User: What surface does this minibinder cover on its target, the liver-like fatty acid-binding protein of Saccoglossus kowalevskii?

Target: MAFAGKWAFARNEKMREFAIAAGAPEDKVDQMIDVPITVECKKDGDYYTMTFTGPKKSIVQKFKTGEAFTEEIGPFGKTRVAIARVEGDKMAIRGINEGEAVEKREVIGDEMIFTFVKPGIPYMAKRYFKRA

Starting binder: SDEAYDEFMRKVEALERRVKSRRIKRDLRRLKQFYEMLFTVFKMHDEDMMDMLWEMFDEIVEKARGGGGGDRDRDRRDRDRDRDR

Modelled complex:
């Protein structure tokens, strides 16, 4: 399974511009976009468990294609309802409400790439991870 | 916790409803947009991020208060000082 294993943050594309367009203060944005995150992905039956570990906290997402799940999206447990679509080396995570960001994840070689799109923001932002 | 998030958003939205300044309303709407993006996209979830959001809110509150009162007081004080020379 293409996503399986451990992944370490490597680089960004357009994350600064994306964040500023979304309201980030310029004097704080750079400390946000380069925070090291690791990702671990496991598959058990039809379910994927992805664990995002930052410097201070881990976030866990568990989902299967077509089934609504609760995604942690904010400090102190803020959530949204999202639906995942997983197809081979690609997946999309989409919130059920209009205007919410769409996240696409793809494995290409030794890289896993997250792509972010949000209505009203003229940039497609990316985070790149390498196998750890 | 959910309580901290609910409190932040509740206070932002309450102030947005009360203020008359179009610029302050815009700043509050941008703060809400930034909040929603912060965790969906960046996967950042810690106390430092919540502290930053509260600092941004407090700065907007100060603009709403200080812009009216502080600026007027300073302008009046500067005029009086010039006259007393």
């Amino acid at each position: 399974m293409a996503f399986a294993g451990k992944w370490a943050f490597a680089r960004n594309e357009k994350m600064r511009e994306f964040a500023i367009a979304a309201g980030a203060p310029e004097d704080k944005v750079d400390q946000m976009i380069d925070v090291p995150i690791t990702v671990e992905c496991k598959k058990d039956g039809d379910y994927y468990t992805m664990t995002f570990t930052g410097p201070k906290k881990s976030i866990v997402q568990k989902f299967k294609t077509g089934e609504a799940f609760t995604e942690e999206i904010g400090p102190f447990g803020k959530t949204r309802v999202a639906i995942a679509r997983v197809e081979g080396d690609k997946m999309a995570i989409r919130g059920i409400n209009e205007g919410e960001a769409v996240e696409k994840r793809e494995v290409i070689g030794d890289e896993m790439i997250f792509t972010f799109v949000k209505p009203g923001i003229p940039y497609m932002a990316k985070r790149y991870f390498k196998r750890a | 916790s959910d309580e901290a998030y609910d409190e932040f958003m509740r206070k932002v939205e309450a102030l947005e409803r009360r203020v008359k300044s179009r610029r302050i309303k815009r700043d509050l709407r941008r703060l809400k947009q930034f909040y929603e993006m912060l965790f969906t996209v960046f996967k950042m979830h810690d106390e430092d991020m919540m502290d930053m959001l509260w600092e941004m809110f407090d700065e907007i509150v100060e603009k709403a208060r200080g812009g009216g009162g502080g600026d007027r007081d300073r302008d009046r004080r500067d005029r009086d000082r010039d006259r007393d020379r």

Reply: It covers the target's helical region from Met15 to Ile33, neighbouring strands, and the loop from Ile73 to Lys78. Every structure and binding outcome here is computed rather than measured. Changes are to the binder, and the residues they touch are the target's.

User: Leu53, in the binder's third helix, has no steady target contact. Is Leu53Val predicted to enhance binding?

Reply: Yes, greatly. Val53 rests against target Phe76, as binder Phe8 now does too. The shorter side chain may let the binder close around that ring. This becomes the parent sequence.

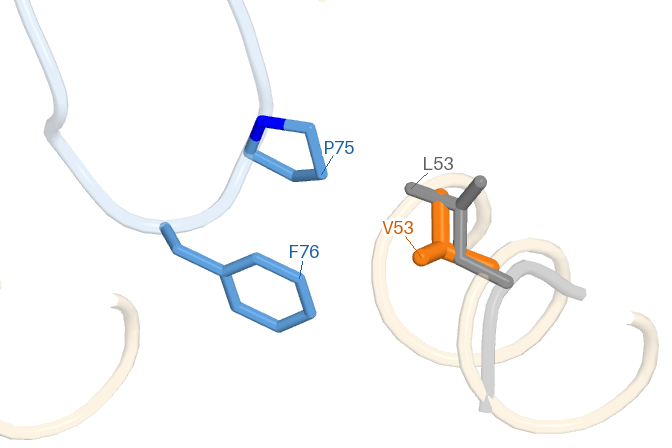
Leu53Val near target Pro75 and Phe76, with the old side chain gray, the new orange and target residues blue. Only one of the repeated predictions is pictured each time, with dashes for its possible hydrogen bonds; the discussion ignores those that don't recur across predictions.

User: Loop residue His45 touches Lys57 and Ile59, and Glu55 pairs with Lys28. Do His45Tyr and Glu55Ala make the binder stick better?

Reply: No, predicted binding worsens. Tyr45 trades Ile59 for Pro75, and Ala55 forms no salt bridge. Either loss could matter.

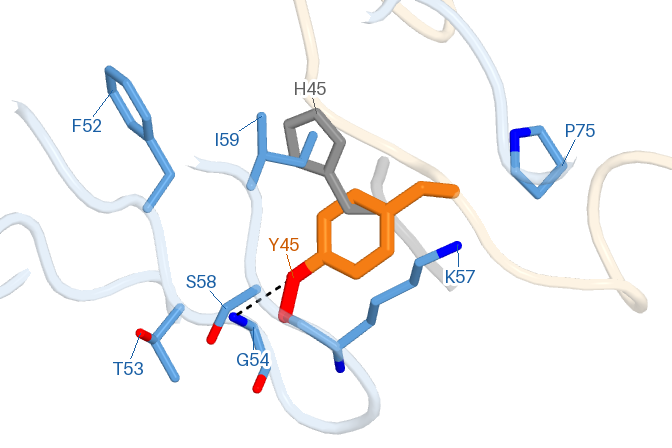
His45Tyr with target Lys57, Ile59 and Pro75.

User: Glu36, in the second helix, lies against Ile73. Is Glu36Asp a gain-of-affinity change?

Reply: No, computed affinity falls. Asp36 keeps Ile73 and pairs with Lys78, but binder Tyr35 and Thr40 lose contacts. Disturbed packing may outweigh the new charge pair.

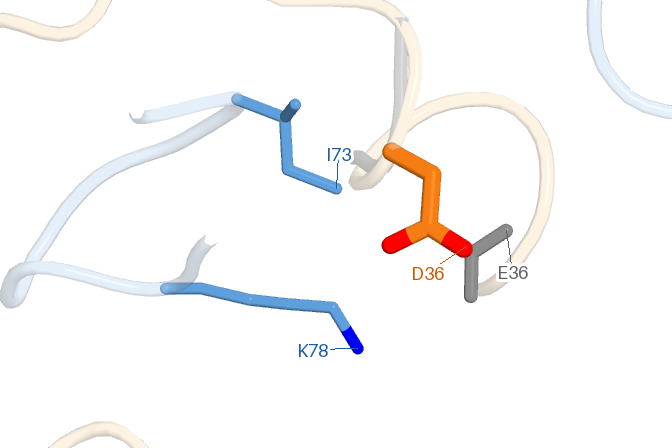
Glu36Asp with target Ile73 and Lys78.

User: Thr40 meets Glu71, Ile73 and Arg80. Say whether Thr40Leu raises binding.

Reply: It doesn't; it lowers predicted binding. Leu40 keeps those partners while contacts nearby rearrange. This partly charged patch may prefer a small, polar side chain.

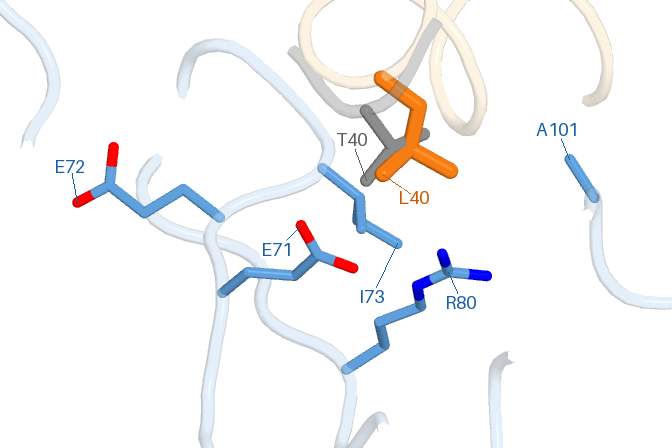
Thr40Leu with target Glu71, Ile73 and Arg80.

User: Loop residue Met44 touches Met32 and Val35. Is Met44Glu expected to enhance or reduce affinity?

Reply: It is expected to reduce it. Glu44 finds no steady partner and the binder docks differently, probably because a charge suits that greasy patch poorly.

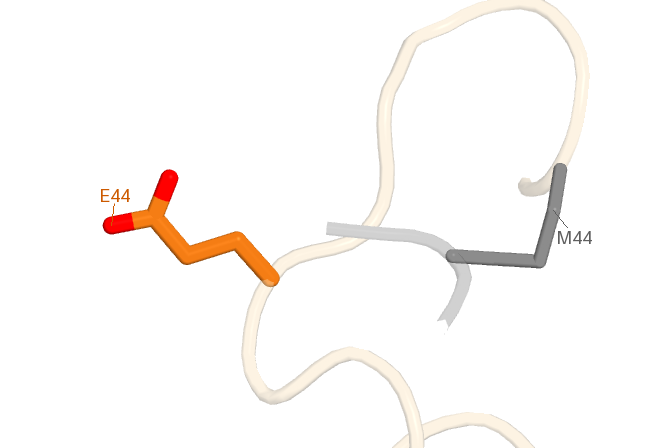
Met44Glu, with the old binder overlaid on the new pose and no target residue close enough to draw.

User: Lys43 reaches Ile37, Phe52 and Phe114 and pairs with Glu103, near Arg105. Does Lys43Pro leave the target more firmly bound?

Reply: No, far less firmly in the prediction. Pro43 only grazes other residues, and the binder shifts. Lysine's long carbon chain and charged tip likely anchor this loop.

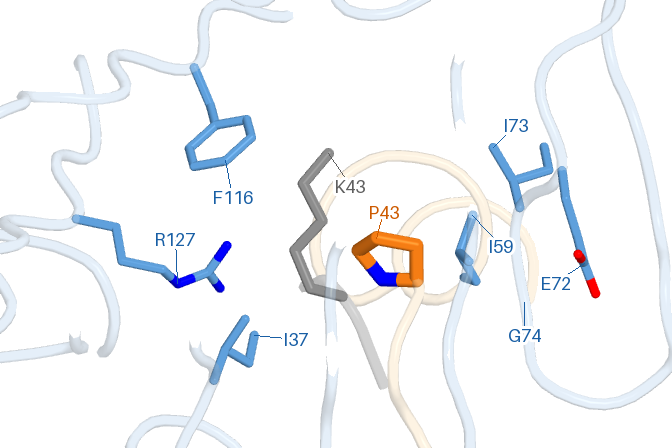
Lys43Pro with target Ile37, Ile59 and Ile73.

User: Ala4 touches Phe76, Met56 touches Pro25, and Tyr35 lies along the Ile73 loop, hydrogen-bonding to Phe76's backbone. Do Ala4Lys, Tyr35Pro and Met56Glu enhance binding?

Reply: No, they sharply reduce predicted binding. Lys4 and Glu56 keep their partners, but Pro35 loses its hold. Proline may distort the helix, though its share is uncertain.

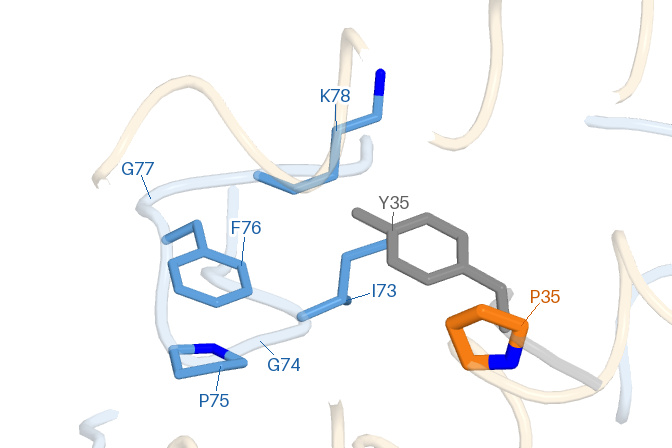
Tyr35Pro beside the target loop from Ile73 to Lys78.

User: Val41 sits against Phe18 and Phe116, and Lys43 pairs with Glu103. Does the binder stick better with Val41Glu and Lys43Leu?

Reply: No, modelled binding is much worse, and the pose shifts. Glu41 makes only glancing contact, and Leu43 keeps just Phe52. A charge among aromatic rings and a lost salt bridge could both hurt.

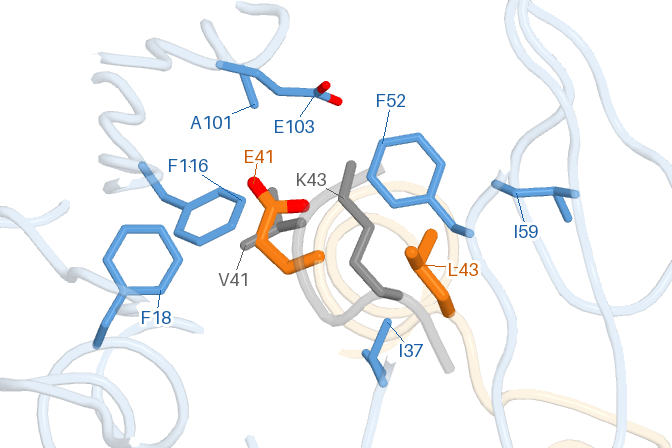
Val41Glu and Lys43Leu with target Phe18, Phe52, Glu103 and Phe116.

User: Ser1 and Tyr35 both hydrogen-bond to Phe76's backbone. Do Ser1Asn and Tyr35Asn bring a gain in affinity?

Reply: No, predicted affinity is about unchanged, so the parent sequence stays. Asn1 skims the loop, Asn35 touches only Phe76, and binder Glu55 loses its salt bridge. The tyrosine ring appears dispensable.

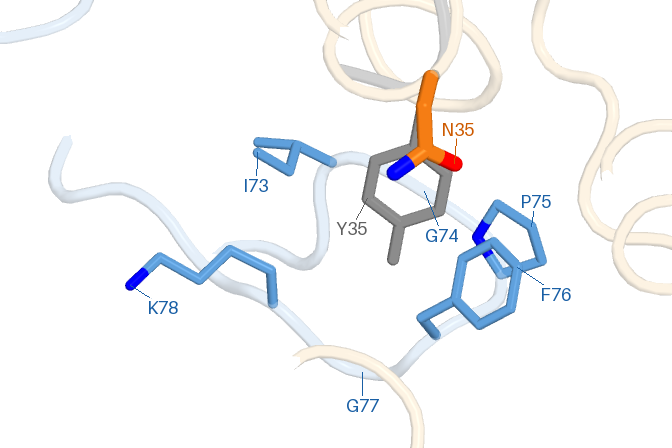
Tyr35Asn beside target Pro75, Phe76 and Lys78.

User: Glu55, in the third helix, pairs with Lys28. Say whether Glu55Tyr raises binding.

Reply: It doesn't; predicted binding drops steeply. Tyr55 has no steady partner, and contacts elsewhere loosen. The same salt bridge vanishes harmlessly in the previous round, so its loss does not fully explain this.

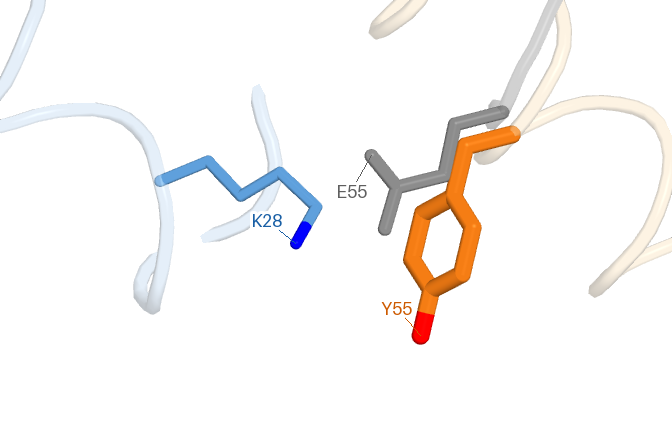
Glu55Tyr with target Lys28.

User: Phe42 nestles among Met15, Ala19 and Met32, and Met50 touches Pro75 and Phe76. Should Phe42Trp with Met50Phe enhance or reduce affinity?

Reply: The pair is expected to reduce it. Trp42 exchanges Met32 for Phe18, while Phe50 keeps its partners. Binder Ser1 and Phe8 lose Phe76, perhaps through crowding.

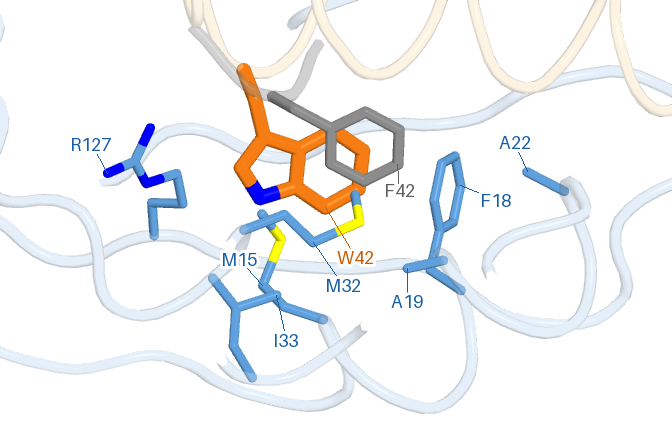
Phe42Trp with target Met15, Phe18, Ala19 and Met32.

User: Thr40 touches Glu71, Ile73 and Arg80; Phe42, Met15, Ala19 and Met32; His45, Lys57 and Ile59. Do Thr40Tyr, Phe42Trp and His45Tyr hold the target more firmly?

Reply: No, much less firmly as modelled. Tyr40 loses Glu71, Trp42 moves toward Ile33 and Val35, and Tyr45 turns to Pro75 and Phe76. Together the larger rings may overfill the site.

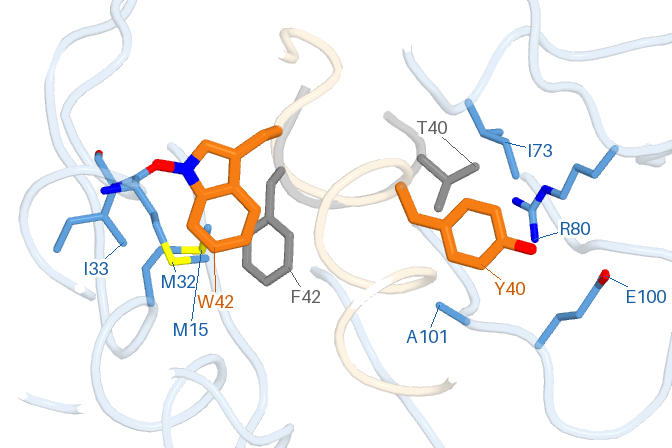
Phe42Trp and Thr40Tyr with target Met32, Ile33, Ile73 and Arg80.

User: Met37, in the second helix, contacts Phe18, Ala22 and Lys118. Does Met37Tyr enhance binding?

Reply: No, it greatly reduces predicted binding. Tyr37 keeps those neighbours, but binder Arg30 and Gln33 lose hydrogen bonds to the target's backbone. A rigid ring may wedge the helices apart.

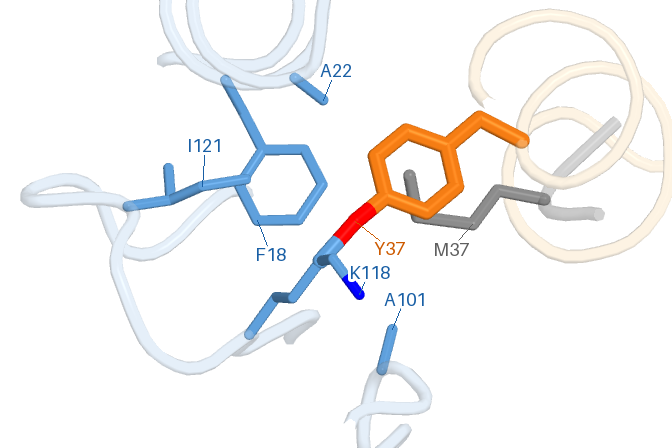
Met37Tyr with target Phe18, Ala22 and Lys118.

User: Phe34 covers Gly23, Ala24, Pro25 and Met32, Lys43 pairs with Glu103, and Met50 touches Pro75 and Phe76. Do Phe34Thr, Lys43Pro and Met50Glu make it stick better?

Reply: No, computed binding is far worse. Thr34 and Glu50 add hydrogen bonds to the target's backbone, but Pro43 loses the salt bridge. Lys43Pro alone is similarly damaging, so the others are hard to judge.

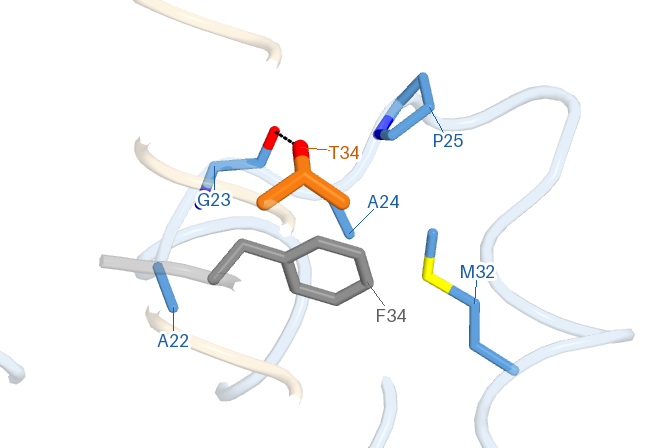
Phe34Thr with target Gly23, Ala24, Pro25 and Met32.

User: Phe39 lies along Glu72 to Pro75, and Met50 against Pro75 and Phe76. Are Phe39Ile and Met50Arg a gain-of-affinity pair?

Reply: Yes, predicted affinity improves, and both enter the parent sequence. Ile39 reaches Ile59, Arg50 keeps methionine's partners, and binder His45 hydrogen-bonds to Glu72. Isoleucine may fit more snugly, but credit cannot be divided.

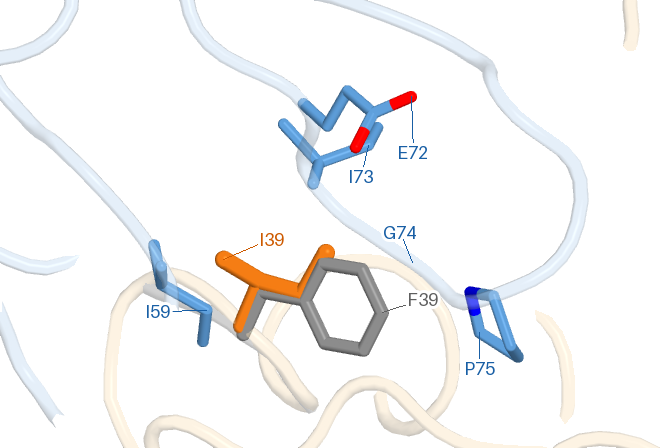
Phe39Ile with target Ile59, Glu72 and Ile73.

User: Tyr35 lines the Ile73 loop, Leu38 touches Pro75, and Met52 touches Lys28 and Met32. Say whether Tyr35Glu, Leu38Ile and Met52Glu raise binding.

Reply: They do in the prediction, and all join the parent sequence. Glu35 keeps Pro75 and Phe76, Ile38 gains a backbone hydrogen bond with Ile73, and Glu52 pairs with Lys28. Binder Asp46 also pairs with Lys56. Better charge matching may contribute.

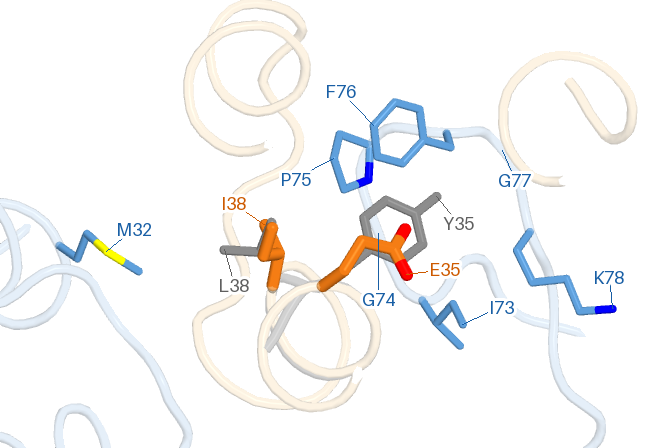
Tyr35Glu and Leu38Ile with target Ile73, Pro75 and Phe76.

User: Glu35 touches Pro75 and Phe76, while His45 touches Lys57 and Ile59 and hydrogen-bonds to Glu72. Should Glu35Val with His45Ala enhance or reduce affinity?

Reply: A large reduction is expected. Val35 keeps only Phe76, and Ala45 keeps its packing but loses the hydrogen bond. Either loss may contribute.

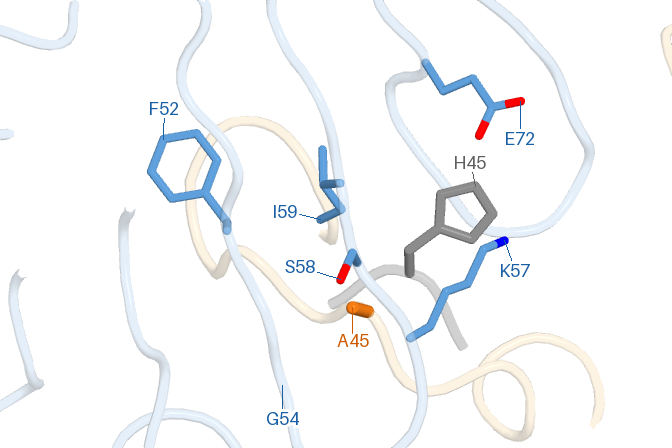
His45Ala with target Lys57, Ile59 and Glu72.

User: Glu35 rests on Pro75 and Phe76, and Glu52 pairs with Lys28. Do Glu35Arg and Glu52Tyr leave the target more firmly bound?

Reply: No, far less firmly in the model. The binder docks differently, with Arg35 lacking a steady partner and Tyr52 near Arg85 and Arg94. Removing both acids may weaken attraction to the lysines around the original site.

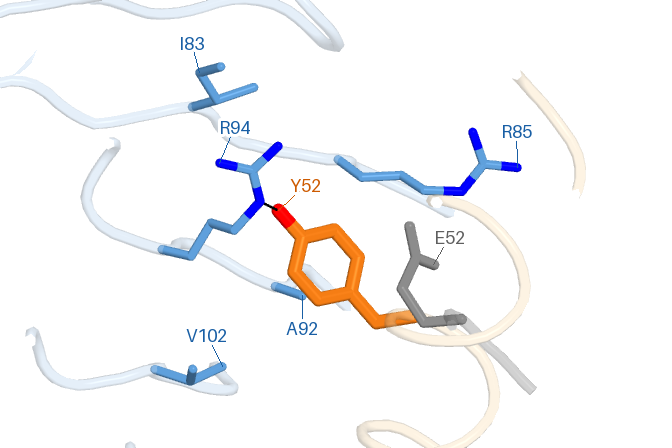
Glu52Tyr near target Arg85 and Arg94, with the old binder overlaid on the new pose.

User: Which design comes out best?

Reply: The one carrying Tyr35Glu, Leu38Ile, Phe39Ile, Met50Arg, Met52Glu and Leu53Val. It is predicted to bind far better than the start, with a confidently modelled interface.

Final binder: SDEAYDEFMRKVEALERRVKSRRIKRDLRRLKQFEEMIITVFKMHDEDMRDEVWEMFDEIVEKARGGGGGDRDRDRRDRDRDRDR

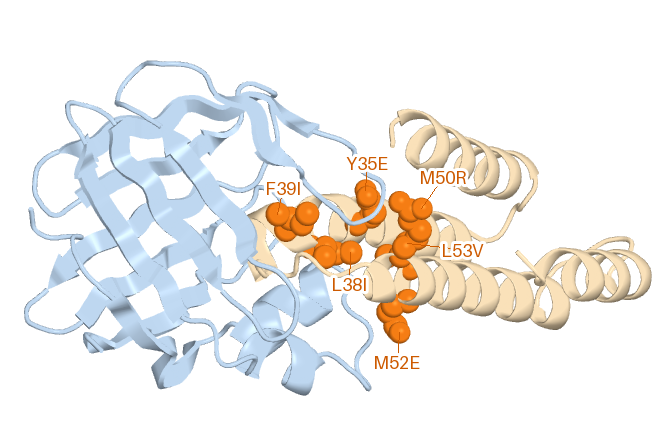
The final complex, with the target pale blue, the binder pale orange and changed side chains as orange spheres.

User: What does this target want from a binder?

Reply: The predictions favor close packing around the target's Ile73 to Phe76 loop, with compact valine at binder position 53 and, less certainly, isoleucines at 38 and 39. Against the target's helical region they favor hydrophobic Phe34, Met37, Phe42 and Met44, with Val41 beside target Phe116.

They also favor keeping binder Lys43 for target Glu103, His45 for Glu72, a small polar residue at 40, and acids facing target Lys28 and Lys56, though much of that evidence comes from combined changes. They disfavor bulkier rings at binder positions 37, 40, 42, 45 and 55, proline at 35 or 43, and charge at the hydrophobic positions 41 and 44.